# Designing a minibinder for an RlpA-like double-psi beta-barrel protein

This site on an RlpA-like double-psi beta-barrel domain-containing protein poses a mixed chemical problem. Built mostly from loops, it presents acidic, basic, aromatic and glycine-rich surfaces, and a helical binder must accommodate them together. Every structure and binding outcome here is computed rather than measured.

Target sequence: MRLTRWSGVVAAAVIGLAFGTGTAHADIPIGKSMSGKATYYNDKGYGACGTLIDASSQDLVAVSPAWWTSANPNNDPLCKGISVQVTYQGKTIKVPVRDKCLSCDATHIDLSQTAFLKFAPLNVGVINGITWKFVK

Starting binder, 76 residues: VNINGYTLYDIILDIYLIKKIIYLIKIIIKQIKKIKKVEPKLKGGSEADRKEYIRLLRRLEAYMNVLQDTIEELLQ

Structure prediction before any mutation:
Amino acid sequence: MRLTRWSGVVAAAVIGLAFGTGTAHADIPIGKSMSGKATYYNDKGYGACGTLIDASSQDLVAVSPAWWTSANPNNDPLCKGISVQVTYQGKTIKVPVRDKCLSCDATHIDLSQTAFLKFAPLNVGVINGITWKFVK
Amino acid sequence: VNINGYTLYDIILDIYLIKKIIYLIKIIIKQIKKIKKVEPKLKGGSEADRKEYIRLLRRLEAYMNVLQDTIEELLQ
Repeated sequence: MRLTRWSGVVAAAVIGLAFGTGTAHADIPIGKSMSGKATYYNDKGYGACGTLIDASSQDLVAVSPAWWTSANPNNDPLCKGISVQVTYQGKTIKVPVRDKCLSCDATHIDLSQTAFLKFAPLNVGVINGITWKFVK
Repeated sequence: VNINGYTLYDIILDIYLIKKIIYLIKIIIKQIKKIKKVEPKLKGGSEADRKEYIRLLRRLEAYMNVLQDTIEELLQ
């Protein structure tokens, strides 16, 4: 972990529980279509981009740790105007990346509840056979 | 008031950042307490307990990152 002006010793002690050295994904593949599945969540609080979110009422998406590259996720390229465009059964939506999905493999996305409802009822739980891509 | 490049705006911002740090510490403590309640249930727990545990960790990670950012901003 890179520390700033004061070495960040206090912050390092607090954070020592959470960080593994994950996959270094140098570039976000803008426009590259991927096949996977979508789940949903409805959590509230600070998201991985450092802003307050409400997945029960705001259209947004959480993506796999595999796509996050910055030691400080708040400064991650994913937080700087990147969205996910999701297509399922001929319907396409675009939702901003605001969060990290800790349990998601690379092609699994976790949609906010409101975004998921545009594709299926909540009791479906998981929609397979989506296609999606990162867009600006 | 400007003292060695330290303006009234800088004072107001510092007070705001300190208040935010205190708030973040409070919600992190609350989050850790929730995690401690769920953690023993994982040894024989349902998928629901596992999902709740991951949900709590996801928020805890985000709160810790915001706390780190806020401390770094104060120390600039």

Each candidate is made from, and compared with, the best design so far, called the reference. Mutations are always in the binder.

Candidate 1. Introducing R58H and R59H into helix 2 greatly decreases predicted affinity. In the reference, R58 forms salt bridges with target D99 and D110, while R59 pairs with D43 and D99. Histidine is shorter and mostly neutral, so it probably cannot serve these acids. The variant cannot be placed reliably on the target.

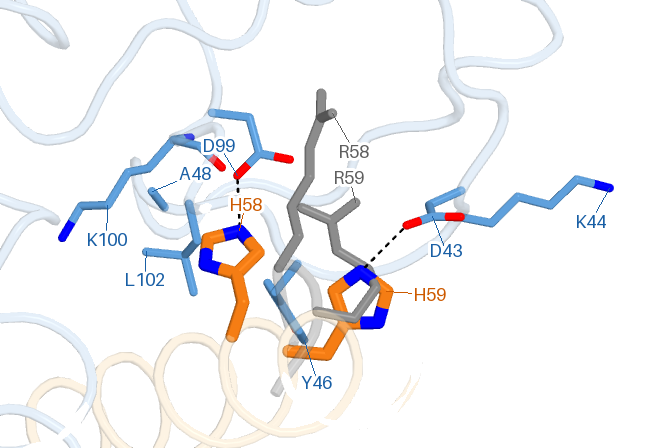
R58H and R59H near target D43, D99 and K100, with old side chains gray, new ones orange and target residues blue. These views use one predicted model apiece and draw its polar contacts as dashes; a bond that most other predictions lack is treated as absent in the text.

Candidate 2. Were the binder to take on Q68K and L75Y, the expected result would be a loss of binding. Neither helix 2 position holds a steady target contact before or after. Binder R55 loses its salt bridge to target D43, but the contacts do not explain why.

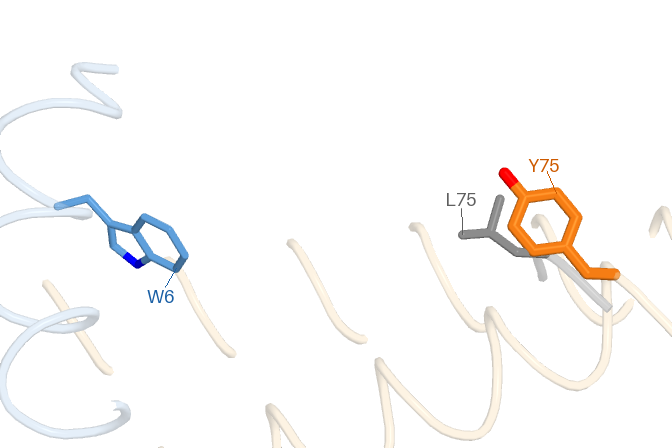
L75Y beside target W6.

Candidate 3. With K20F in helix 1 and R59F in helix 2, the binder is predicted to associate far less readily than the reference. K20 only grazes target Y46, whereas R59 hydrogen-bonds to its backbone and pairs with nearby acids. Phenylalanine can do neither, which may explain why no dependable pose emerges.

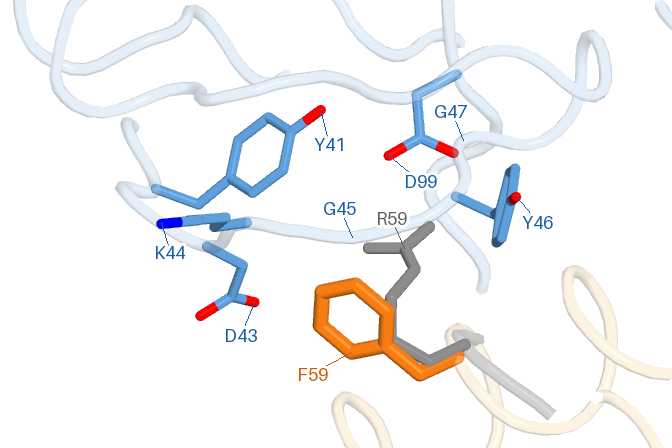
R59F near target D43, Y46 and D99.

Candidate 4. Swap in Y63D and E72R, both in helix 2, and the modelled binder ends up much weaker. Y63 rests against target G45 and Y46, while E72 has no lasting contact. Aspartate removes a broad ring and brings negative charge toward an acidic region, a plausible reason the pose becomes uncertain.

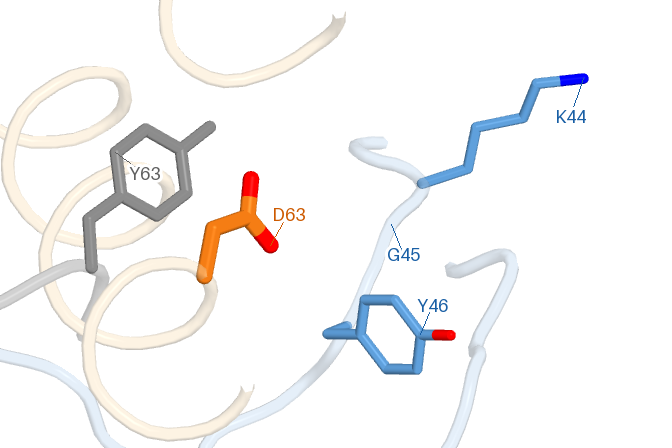
Y63D near target K44, G45 and Y46.

Candidate 5. Introducing R58K and R59D sharply lowers predicted affinity, leaving no trustworthy pose. Lysine keeps the charge at 58 but lacks arginine's flat guanidinium group, which can bond in several directions. Aspartate at 59 likely repels target D43 and D99. Either change could be responsible.

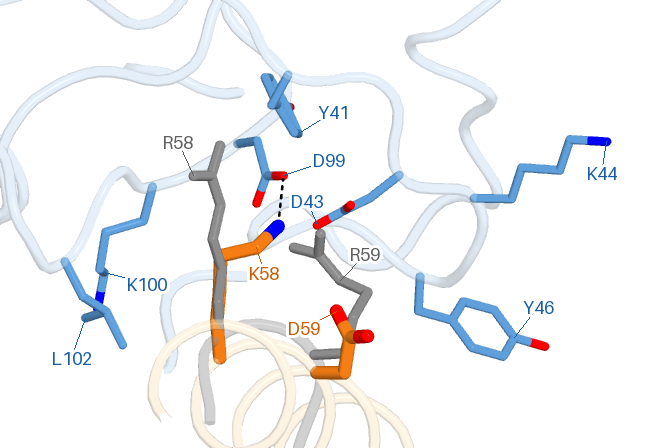
R58K and R59D near target Y41, D43 and D99.

Candidate 6. With I54L and Q68N in helix 2, computed binding would stay about the same. I54 brushes target L102 and S103, and leucine settles against S103. Position 68 remains uninvolved, and binder D69 stops packing against target N74. These peripheral adjustments are not kept.

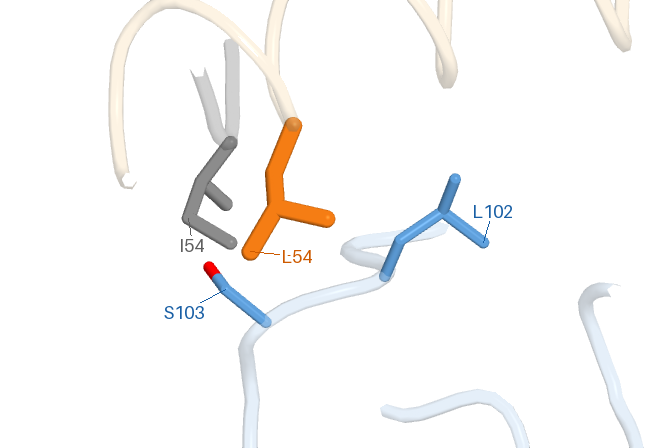
I54L beside target L102 and S103.

Candidate 7. The variant carrying R55H and R59K associates far less readily in the prediction, with no convincing pose. Both helix 2 arginines form salt bridges with target D43 in the reference. Retaining a positive charge at 59 is insufficient in this pairing, suggesting that shape and hydrogen bonding also matter.

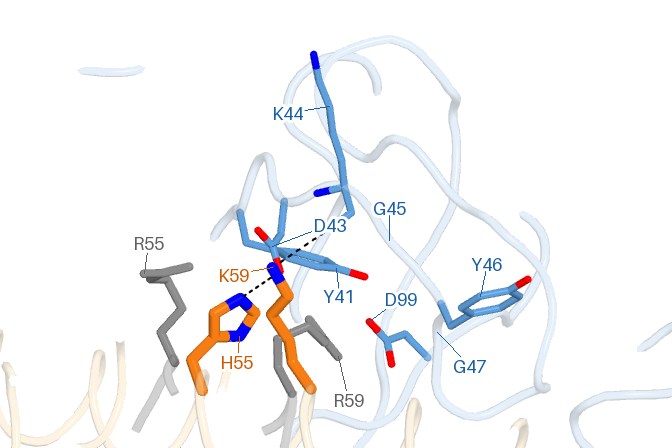
R55H and R59K near target D43 and D99.

Candidate 8. Swap in R50K and D69N, both in helix 2, and the binder is predicted to be stronger. Position 50 has no steady contact either way. D69 hydrogen-bonds to target N72 and N74, whereas N69 merely skims that loop, but binder N65 gains packing and a backbone hydrogen bond with N72. Removing the charge may let the helix settle differently, although neither mutation is tested alone. Both are carried into the new reference.

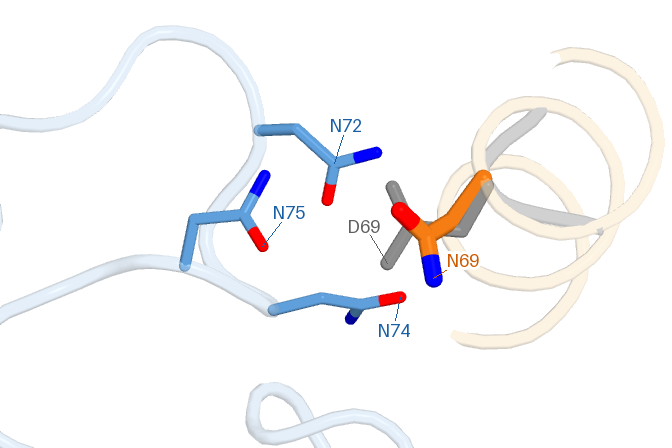
D69N near target N72, N74 and N75, with the old binder laid onto the new pose.

Candidate 9. Introducing I27L in helix 1 and R59L in helix 2 greatly reduces predicted affinity. Position 27 loses touch with target Y46, and L59 only grazes K44 through Y46, forming no salt bridges. The pose shifts, and binder R58 gives up target D110, K100 and C101 while gaining D43. R59 may therefore help hold its neighbor in place.

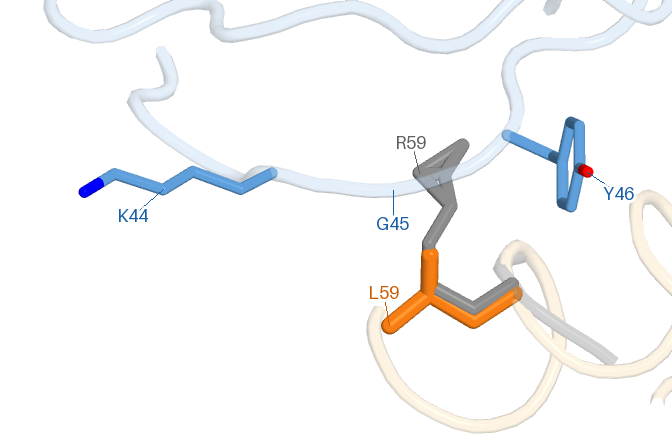
R59L near target K44, G45 and Y46, with the old binder superimposed on the new pose.

Candidate 10. Were I32M added in helix 1 and R55A in helix 2, the model would expect essentially unchanged binding. Position 32 loses its contact with target V9, and alanine cannot keep the salt bridge to D43. Binder R58 also loses D99 and C101. R55 thus appears dispensable, perhaps because R59 still engages D43. The reference stays.

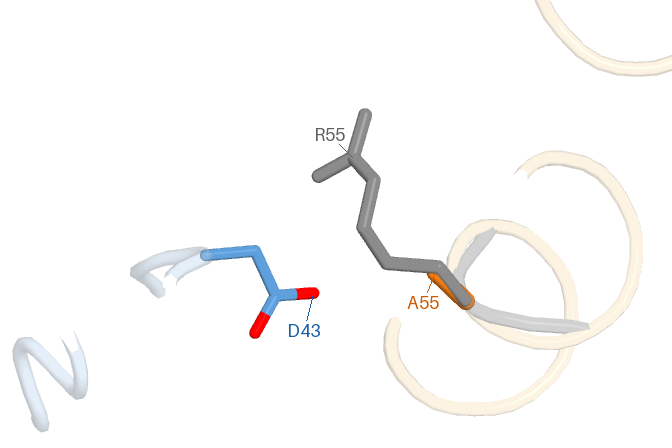
R55A beside target D43, with the old binder laid onto the new pose.

Candidate 11. Carrying R55N and R59M, the binder is modelled to associate much less readily. N55 scarcely reaches target D43, and M59 lies against it without balancing its charge. The pose moves, and binder R58 loses its salt bridge to D99. Since alanine was tolerated at 55, position 59 is the likelier cause.

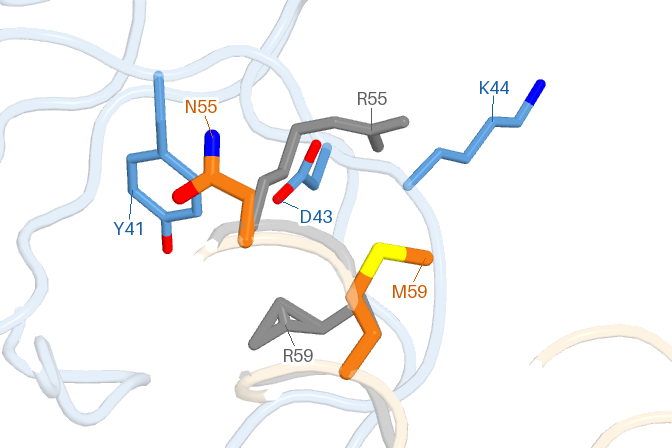
R55N and R59M near target Y41, D43 and K44, with the old binder superimposed on the new pose.

Candidate 12. Swap in I27E in helix 1 and L60N in helix 2, and predicted binding becomes stronger. I27 leans on target Y46, but neither new side chain contacts the target steadily. Instead, binder R58 regains a hydrogen bond to target Y41 that the starting design had, and Y63 gains one to the Y46 backbone. The benefit seems indirect, possibly through altered helix seating, and cannot be assigned to either mutation. Both enter the new reference.

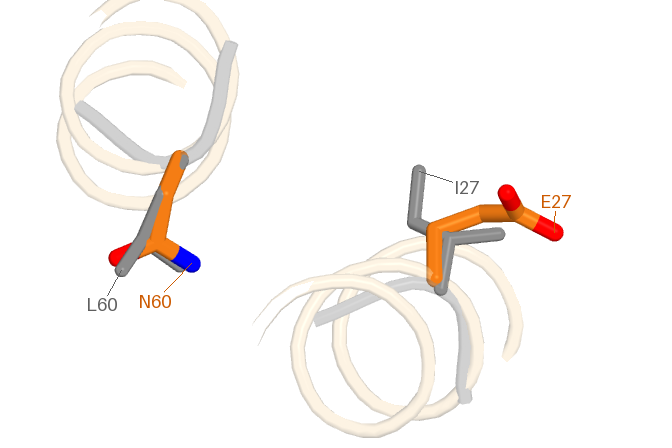
I27E and L60N, with the old binder laid onto the new pose and no target residue near enough to draw.

Candidate 13. Introducing N65S in helix 2 and Q76S at the C-terminus leaves predicted affinity roughly unchanged. Serine gives up packing against target N72 and P73 but keeps the backbone hydrogen bond to N72, which needs no particular side chain. Position 76 only brushes the target's N-terminal segment before and after. Neither mutation is retained.

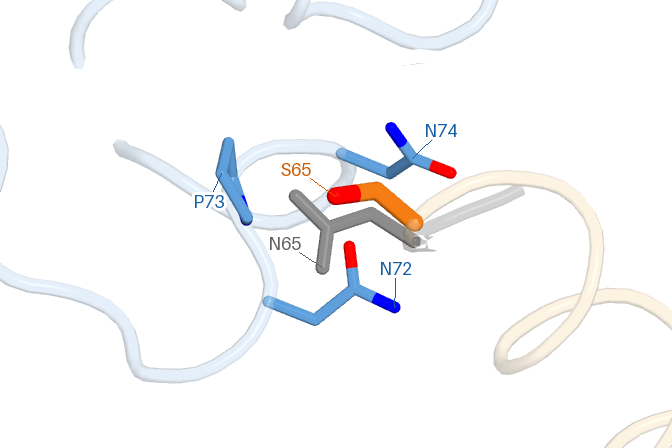
N65S near target N72, P73 and N74.

Candidate 14. Were the binder to acquire R59K and N65Y, a loss of binding would be expected. K59 keeps the salt bridge to target D43 but loses D99, and bonds to the backbone of K44 instead of Y46. Y65 still packs against N72 and P73 and hydrogen-bonds to the A71 backbone. The pose shifts, pulling binder R58 from Y41 and C101. Lysine again seems an incomplete substitute, though tyrosine may contribute.

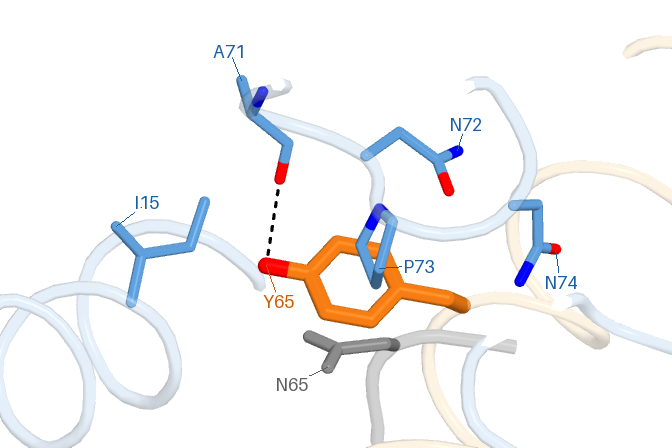
N65Y near target A71, N72 and P73.

Candidate 15. With L57I and R58Y in helix 2, the binder is predicted to associate less readily. Position 57 loses a faint contact with target L102. Y58 hydrogen-bonds to D99 and the backbones of A48 and K100, but cannot replace arginine's salt bridges. As the pose shifts, binder E61 also separates from target K100. Neutral hydrogen bonds appear to be poor compensation here.

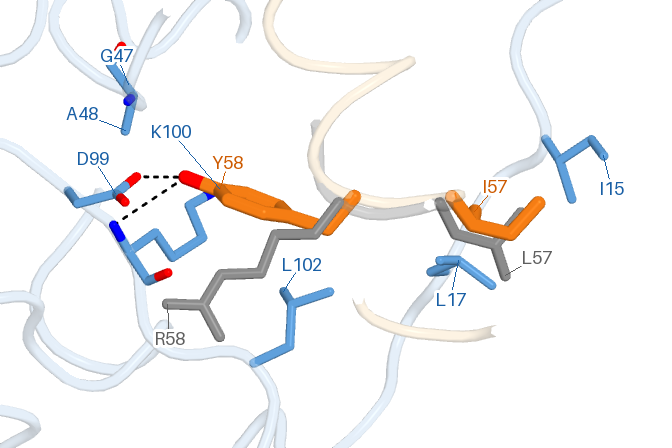
L57I and R58Y near target D99, K100 and L102, with the old binder laid onto the new pose.

Candidate 16. Swap in L75R and Q76L at the C-terminus, and computed binding remains much like that of the reference. Packing against target V10 and light contact with L3 and T4 disappear, and the pose moves. These contacts seem to contribute little. The reference is unchanged.

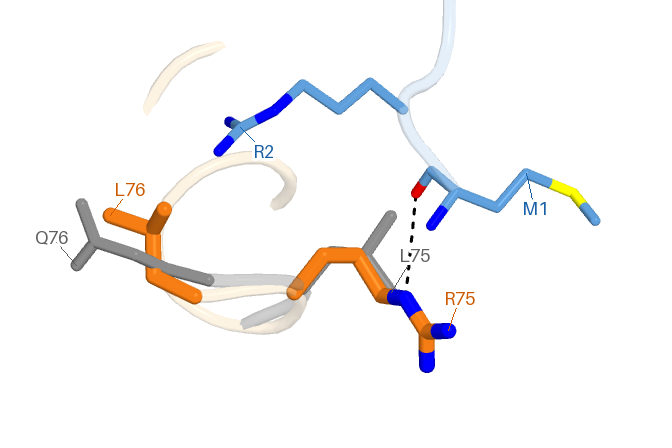
L75R and Q76L near target M1 and R2, with the old binder superimposed on the new pose.

Candidate 17. Introducing R59A and L74V into helix 2 decreases predicted affinity. Position 74 only skims the target's N-terminus with either side chain. Alanine loses all of R59's steady contacts, and binder R58 parts from target Y41, D99 and C101, again suggesting that the arginines work together.

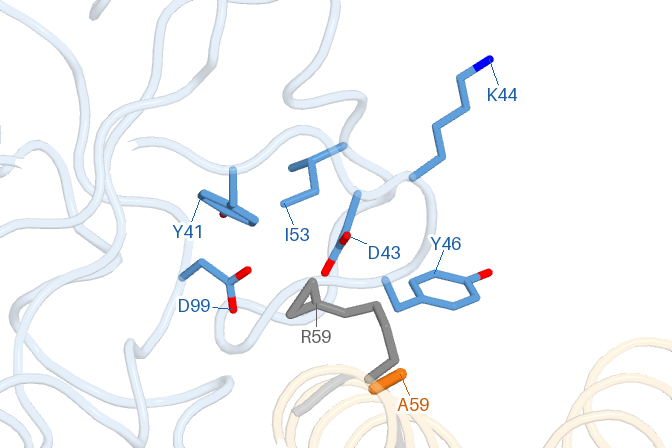
R59A near target D43, Y46 and D99.

The best design is candidate 12, which carries I27E, R50K, L60N and D69N. It has a confidently modelled interface and is predicted to bind far better than the start.

Final sequence: VNINGYTLYDIILDIYLIKKIIYLIKEIIKQIKKIKKVEPKLKGGSEADKKEYIRLLRRNEAYMNVLQNTIEELLQ

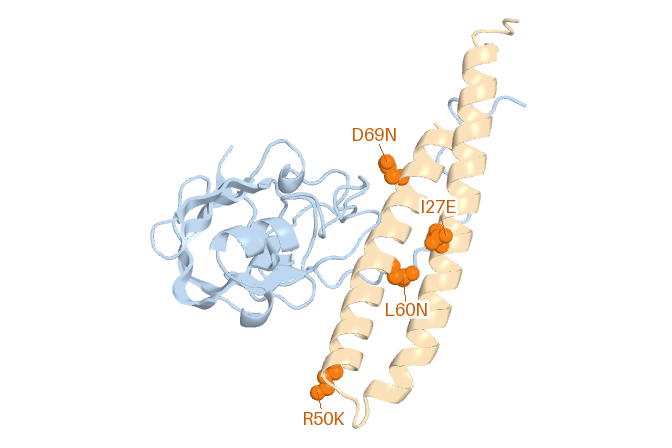
The final complex, with the target pale blue, the binder pale orange and side chains that differ from the start as orange spheres.

The predictions favor arginine at binder positions 58 and 59. R58 pairs with target D99 and D110, hydrogen-bonds to Y41 and the K100 backbone, and packs against C101 and L102. R59 links D43, D99 and the Y46 backbone. Every candidate replacing either has weaker predicted binding, even with lysine, although each also carries another mutation.

Around this center, the modelled interface uses an aromatic Y63 against target G45 and Y46, nonpolar L24 and V66 against Y46, a small A62 against G47, and an acidic E61 opposite K100. Of these, only position 63 was varied. Positions 55 and 65 accept smaller residues, and the C-terminal contacts appear optional. The favored design also has a neutral amide at 69 and polar residues at 27 and 60, whose individual contributions remain unresolved. The predictions argue against acids at 59 or 63, and against trading either central arginine for a shorter, neutral or hydrophobic side chain.